The starting design was a nanobody set against a largely helical face of its target, a winged helix-turn-helix transcriptional regulator from Actinomycetes.

Target sequence: MALPRTYESQNCSIARSLEVVGDRWTLLVIRSAFEGVRRFDDFQDVLGVARNVLTDRLNRLCDEGIMRRVPYQVRPERHEYRLTRKGVELWPAMMTLLMWGDRHYAPEGAPGDRRPSGL

Starting nanobody: QVQLQESGGGLVQAGGSLRLSCAASAADPNIYSMGWYRQAPGKERAAAAAAFRDGSTIAADSVKGRFTISRDNAKNTVYLQMNSLKPEDTAVYYCAALDYGDGGRLYWGQGTQVTVSS

Backbone model:
Amino acid sequence: MALPRTYESQNCSIARSLEVVGDRWTLLVIRSAFEGVRRFDDFQDVLGVARNVLTDRLNRLCDEGIMRRVPYQVRPERHEYRLTRKGVELWPAMMTLLMWGDRHYAPEGAPGDRRPSGL
Amino acid sequence: QVQLQESGGGLVQAGGSLRLSCAASAADPNIYSMGWYRQAPGKERAAAAAAFRDGSTIAADSVKGRFTISRDNAKNTVYLQMNSLKPEDTAVYYCAALDYGDGGRLYWGQGTQVTVSS
């Protein structure tokens, strides 16, 4: 099922924030960046997400100024993705969400689960 | 860049107290957040408490009222005062710091063992 188009009828800052970070995978891309993941292929390896989806998420984060591209090679040109100050300011929200998830959804004693935080 | 030096772990009886400290050592630290995670035997690493640049703090429900996080910005040091310790608090405690200057990357300490005996 496709996600809704926009939250334009919702007059609140949570709705406006979700226009930016509310797509599937987006917060996990941001979380991986906090863990030091920088390069496209490394994001793909960690997340297991389709290449075109990851491209869309990283482009949107860059367009919104949450991440930026930083060259690390010139020939051929290659770049990393790094969080900006705007991006780093999401950290308290990420921590609160993590703790809420740990409280309500962390599997108790289940081995082999995907790691819920890694942080 | 950021190197973290943890101290204060050890063995303590249930009901006792410990104070962990973690100092960030860097030439130009621009630390947004410092916090403590813990990993109990057989469990995943979990956030225990964090302090943010604006002075606000958060703590996991399992430690609220017993653990207090505080930060000395002049020393780039974070403290975790652990009171009323229980055997279930036994874990390796890791300091973590979030530095603006390295693209929002978390840095981790080596961990310090806390063991609470009954």
């Amino acid at each position: 099922m496709a996600l809704p188009r926009t939250y334009e009828s919702q007059n609140c800052s949570i709705a406006r924030s979700l226009e930016v970070v509310g797509d599937r995978w987006t917060l996990l891309v941001i979380r991986s960046a906090f863990e030091g993941v920088r390069r496209f292929d490394d994001f793909q390896d960690v997340l297991g997400v389709a290449r075109n989806v990851l491209t869309d998420r990283l482009n949107r984060l860059c367009d919104e100024g949450i991440m930026r591209r930083v060259p690390y090679q010139v020939r051929p040109e290659r770049h990393e993705y790094r969080l900006t100050r705007k991006g780093v300011e999401l950290w308290p929200a990420m921590m609160t969400l993590l703790m809420w998830g740990d409280r309500h959804y962390a599997p108790e004693g289940a081995p082999g689960d995907r790691r819920p935080s890694g942080l | 860049q950021v190197q973290l030096q943890e101290s204060g772990g050890g063995l303590v009886q249930a009901g006792g107290s410990l104070r962990l400290s973690c100092a960030a050592s860097a030439a130009d630290p621009n630390i947004y957040s410092m916090g403590w995670y813990r990993q109990a035997p057989g469990k995943e690493r979990a956030a225990a408490a964090a302090a943010f640049r604006d002075g606000s703090t958060i703590a996991a429900d399992s430690v609220k009222g017993r653990f207090t996080i505080s930060r000395d910005n002049a020393k780039n040091t974070v403290y975790l005062q652990m009171n009323s310790l229980k055997p279930e608090d036994t874990a390796v405690y890791y300091c973590a710091a979030l530095d603006y200057g390295d693209g929002g990357r978390l840095y981790w300490g080596q961990g310090t063992q806390v063991t609470v005996s009954s």

All structures and binding effects described here were computed, not measured. Numbering is sequential along each chain and follows no antibody scheme.

The binder's Tyr32 in CDR1, Phe52 and Ile58 in CDR2, and Leu98 and Leu106 in CDR3 covered a hydrophobic patch including target Phe34, Val88, Trp91, Pro92, Met95 and Met99. CDR3 also made backbone hydrogen bonds, from Gly103 to target Arg38 and Leu83 and from Leu106 to target Phe34. Binder Asp61 and Asp102 formed salt bridges with target Arg103 and Arg82, respectively. Each round changed binder residues in the working design, the best one so far.

The first round put aspartate in place of Gly101 and leucine in place of Asp102, and was predicted to stabilize the complex. Position 102 gave up its bonds to target Arg38 and Arg82, but Asp101 formed a salt bridge with target Arg85, and binder Tyr100 gained packing and a hydrogen bond with target Glu89. The negative charge may have been better placed one position earlier. Both changes were carried forward.

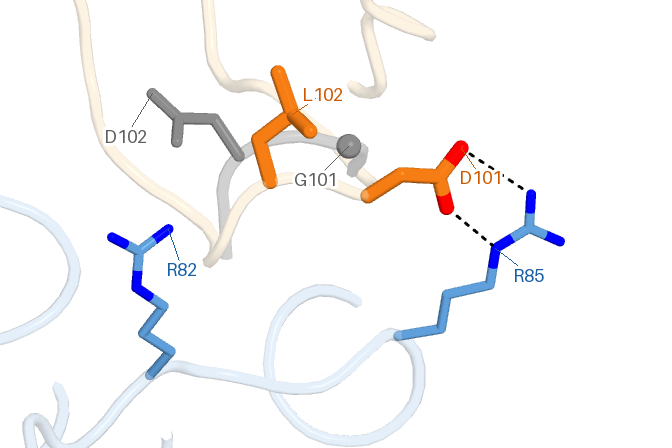
Aspartate in place of Gly101 and leucine in place of Asp102, with old side chains gray, new ones orange, and target Arg82 and Arg85 blue. Dashes in these pictures mark polar contacts in a single prediction; the discussion ignores those that don't recur across predictions.

Next came serine in place of Gly103, threonine in place of Gly104 and asparagine in place of Arg105. This variant ranked far worse and had no reliable pose. The glycines had lain against target Arg38 and Leu83, where side chains may have crowded the loop.

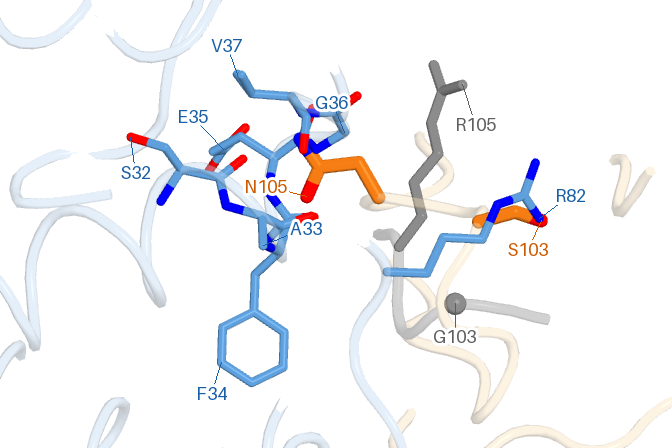
Binder Ser103 and Asn105, overlaid on the earlier pose, with target Phe34, Gly36 and Arg82.

Valine in place of Pro29, isoleucine in place of Asn30 and arginine in place of Tyr100 were predicted to destabilize the complex greatly. The nanobody sat differently, with its Arg100 against target Val46. Losing the tyrosine's hold on target Arg85, Val88 and Glu89 was a plausible cause.

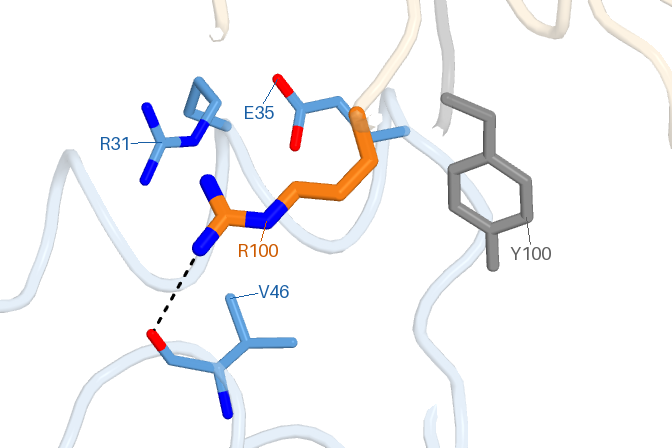
Arginine in place of Tyr100, with the old binder overlaid on the new pose, near target Arg31, Glu35 and Val46.

With serine in place of Ala50, isoleucine in place of Asp99 and leucine in place of Gly103, the design ranked far worse. Its placement was uncertain. The alanine and aspartate had only grazed the target, so disturbance of the glycine's backbone bonds seemed the likelier explanation.

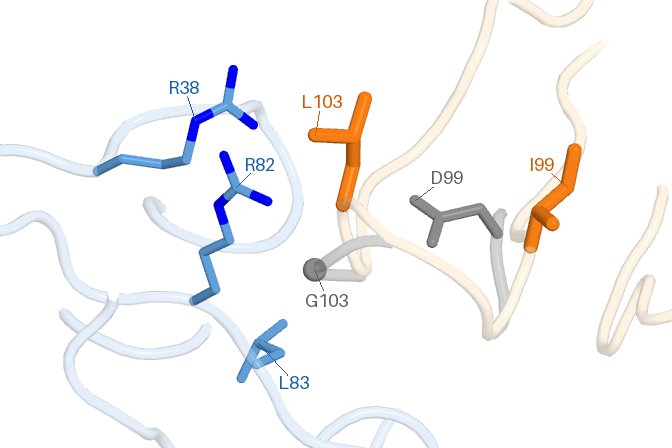
Binder Leu103 and Ile99 with target Arg38, Arg82 and Leu83.

The fifth round tried histidine in place of Tyr32, lysine in place of Phe52 and valine in place of Arg105, and ranked far worse. No dependable pose emerged. Both original rings had rested on the nonpolar surface around target Pro92, which probably suited a polar ring and a charged chain poorly.

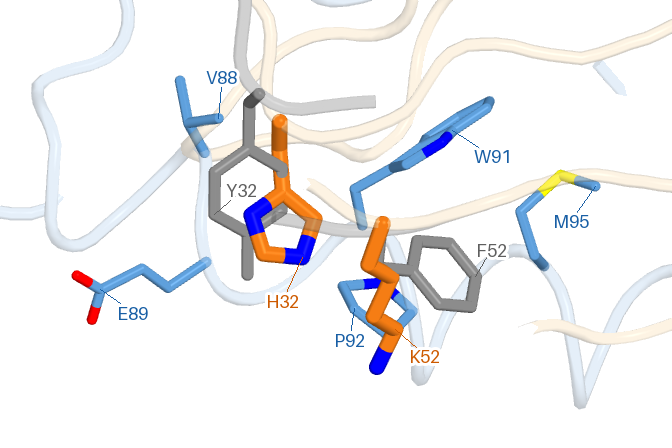
Binder His32 and Lys52, overlaid on the earlier pose, with target Val88, Trp91, Pro92 and Met95.

Tyrosine in place of Ala59 and tryptophan in place of Arg105 were predicted to destabilize the complex severely. Binder Tyr59 still only brushed target Met99, while the tryptophan kept the arginine's contact with target Gly36 and added target Phe34, Arg38 and Arg82. The contacts did not explain the loss: touching more of the target was no guarantee of a better rank.

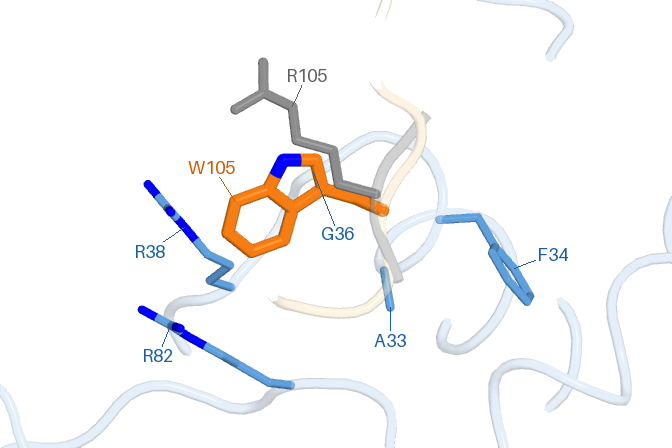
Tryptophan in place of Arg105, with target Phe34, Gly36, Arg38 and Arg82.

Phenylalanine in place of Tyr32, paired with glycine in place of Leu106, ranked worse. The new ring kept the tyrosine's partners. Position 106, however, lost its packing on target Trp91, and its backbone bond moved from target Phe34 to target Gly118, suggesting that the leucine had anchored this end of CDR3.

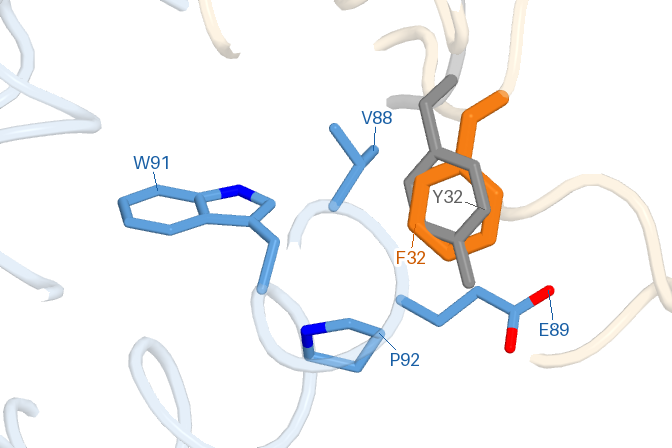
Phenylalanine in place of Tyr32, with target Val88, Glu89, Trp91 and Pro92.

The eighth round combined tyrosine in place of Phe52, isoleucine in place of Tyr100 and methionine in place of Leu102. It ranked far worse. Position 52 lost target Met95, position 100 lost both packing and hydrogen bonding with target Glu89, and the methionine made little contact. Either loss could have mattered.

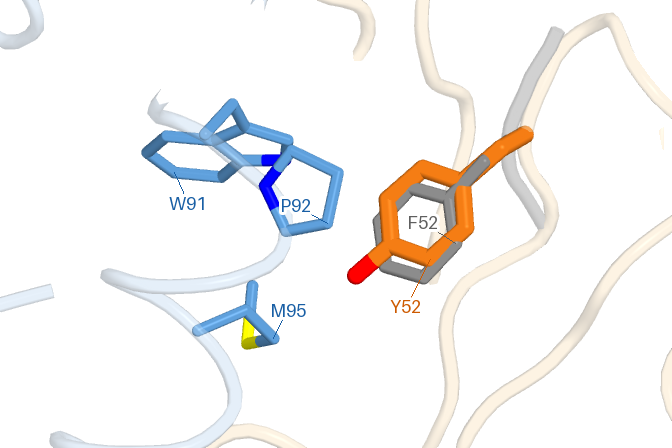
Tyrosine in place of Phe52, with target Trp91, Pro92 and Met95.

Glutamate in place of Ser33, glutamine in place of Phe52 and arginine in place of Gly103 were predicted to destabilize the complex sharply. The binder could not be placed with confidence. Polar groups beside target Trp91, or a long side chain where the glycine had bonded, may have been responsible.

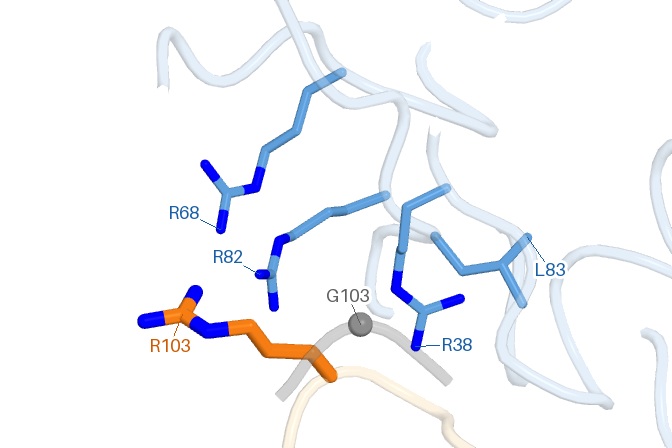
Arginine in place of Gly103, with target Arg38, Arg68, Arg82 and Leu83.

A variant with tyrosine in place of both Leu98 and Gly103 ranked far worse, again without a trustworthy pose. The leucine had fitted among target Phe34, Val88 and Trp91, perhaps too snugly for a ring to replace it. As in earlier rounds, the effect of replacing the glycine was not isolated.

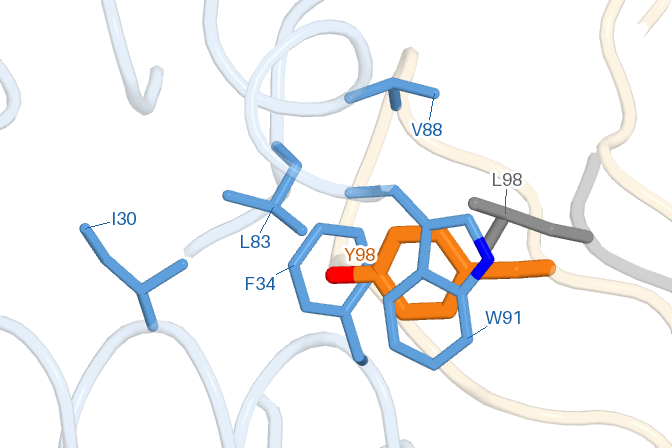
Tyrosine in place of Leu98, overlaid on the earlier pose, with target Phe34, Val88 and Trp91.

The eleventh round put threonine in place of Pro29, isoleucine in place of Asn30 and leucine in place of Arg53, and ranked better. Position 30 still only grazed target Arg85, and the other two had no steady contact before or after. Elsewhere, binder Ala50 now packed against target Met95. The benefit may have been indirect, through loop shape, but the contacts left it largely unexplained. All three changes entered the working design.

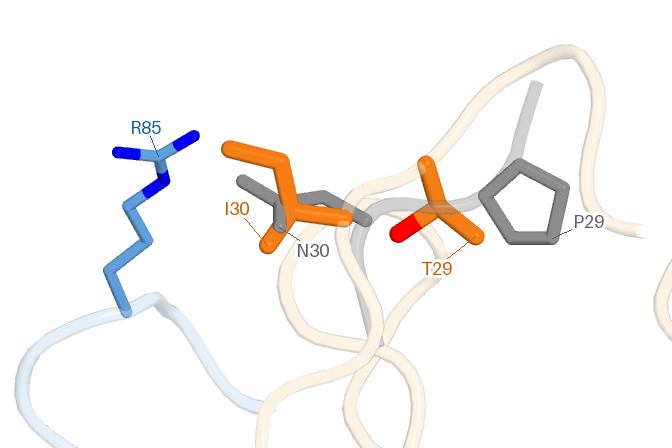
Binder Thr29 and Ile30 with target Arg85.

Arginine in place of Tyr100 and threonine in place of Asp101 were predicted to destabilize the complex greatly. No pose was convincing. The pair removed the partners of target Glu89 and Arg85, and the new positive charge may have been repelled by the latter.

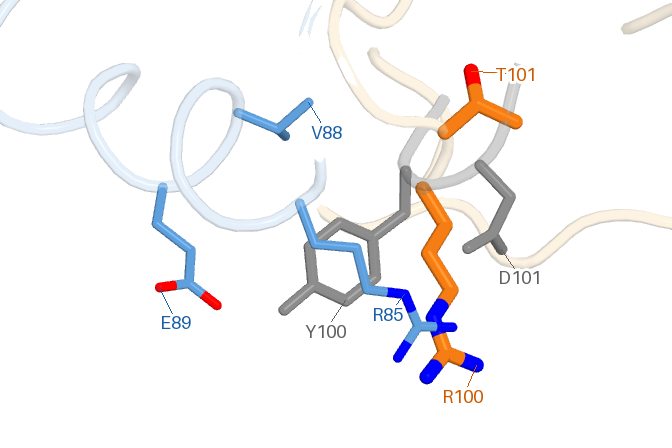
Binder Arg100 and Thr101, overlaid on the earlier pose, with target Arg85, Val88 and Glu89.

Methionine in place of Ile30, valine in place of Ala59 and lysine in place of Arg105 left the ranking essentially unchanged. Lysine, also long and positive, preserved the packing on target Gly36, while the other two positions remained marginal. Binder Ile58 and Leu102 gained contacts, but binder Phe52 lost target Trp91. These changes were not kept.

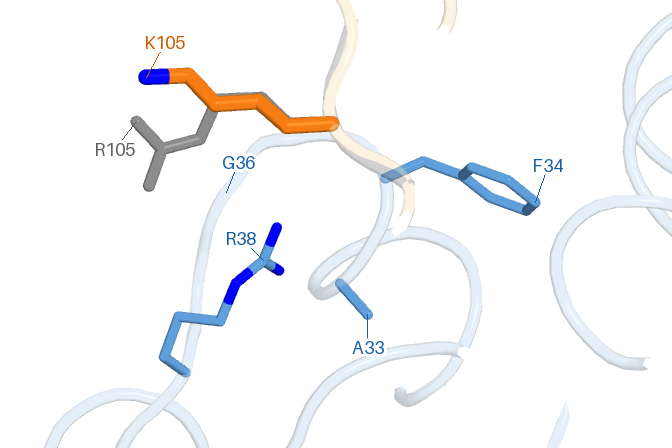
Lysine in place of Arg105, with target Ala33, Phe34, Gly36 and Arg38.

With tryptophan in place of Tyr100 and phenylalanine in place of Leu102, the design ranked worse. Tryptophan packed on the same residues as tyrosine but exchanged the hydrogen bond to target Glu89 for one to the backbone of target Arg85, possibly a poor trade. The phenylalanine only skimmed target Arg38.

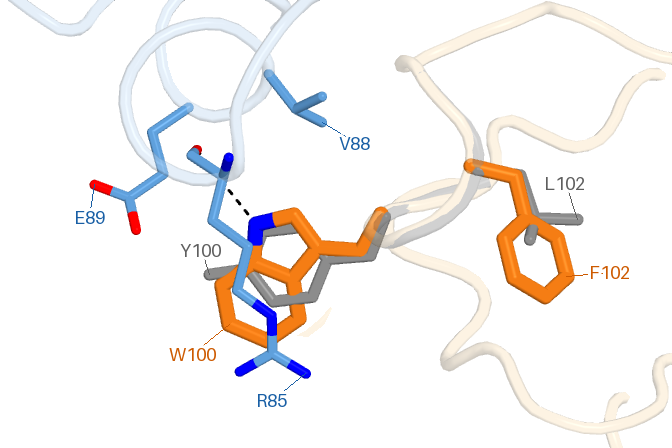
Binder Trp100 and Phe102 with target Arg85, Val88 and Glu89.

Leucine in place of Tyr32 and alanine in place of Gly104 were predicted to destabilize the complex strongly. The leucine kept target Val88 but lost target Glu89 and Pro92. The alanine packed on target Leu83, while binder Gly103 lost its backbone bond to that residue, as though one methyl group had displaced the loop.

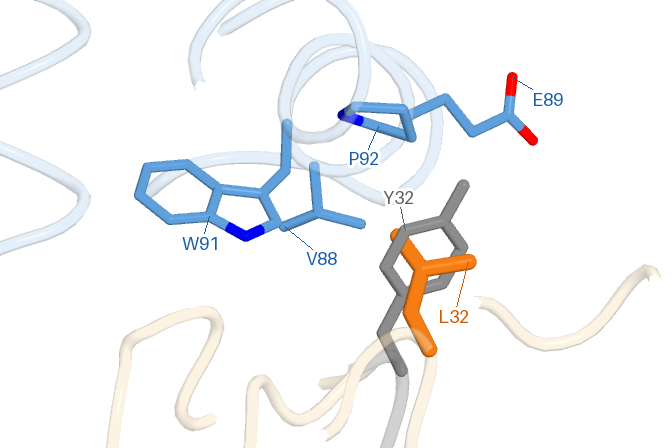
Leucine in place of Tyr32, with target Val88, Glu89, Trp91 and Pro92.

Leucine in place of Tyr32, now with proline in place of Ala59, ranked far worse. Position 32 again held only target Val88, and binder Phe52 and Ile58 both lost target Met95. The repeated pattern suggested that leucine could not cover the ring's footprint, though proline may also have distorted CDR2.

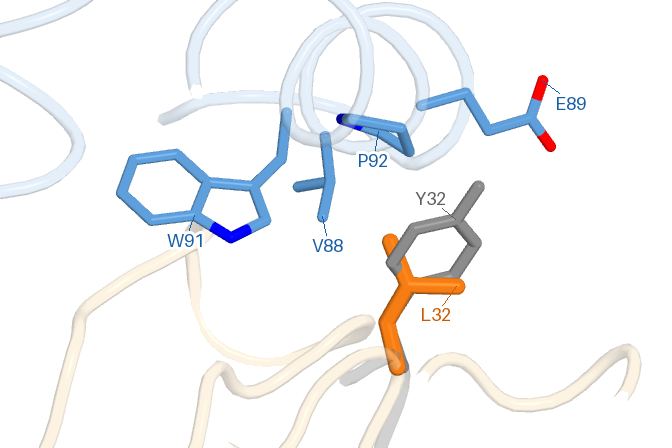
Target Val88, Glu89, Trp91 and Pro92 around leucine in place of binder Tyr32.

The best design was the one from the eleventh round, carrying Thr29, Ile30, Leu53, Asp101 and Leu102. It ranked far better than the start, and its interface was predicted with confidence.

Final nanobody: QVQLQESGGGLVQAGGSLRLSCAASAADTIIYSMGWYRQAPGKERAAAAAAFLDGSTIAADSVKGRFTISRDNAKNTVYLQMNSLKPEDTAVYYCAALDYDLGGRLYWGQGTQVTVSS

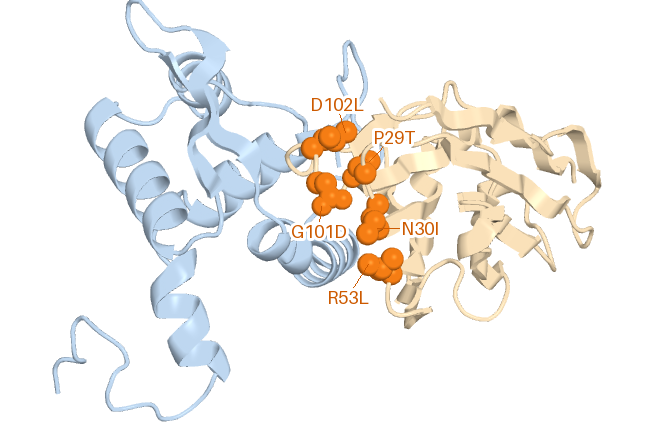
The final complex, with the target pale blue, the binder pale orange and side chains that differ from the start as orange spheres.

For this target, the predictions favored a binder with aromatic rings at 32 and 52, and aliphatic side chains at 58, 98 and 106, over the hydrophobic patch around target Trp91. At its edges they favored binder Tyr100 hydrogen bonded to target Glu89, and aspartates at 61 and 101 facing target Arg103 and Arg85. They also favored glycines at binder positions 103 and 104, which probably let the backbone approach target Arg38 and Leu83, followed by arginine or lysine at 105. They disfavored designs that added side chains at those glycines, made position 52 polar, replaced Tyr100, or removed the ring at 32 or the leucine at 106. Because every round combined changes, each preference remained an inference.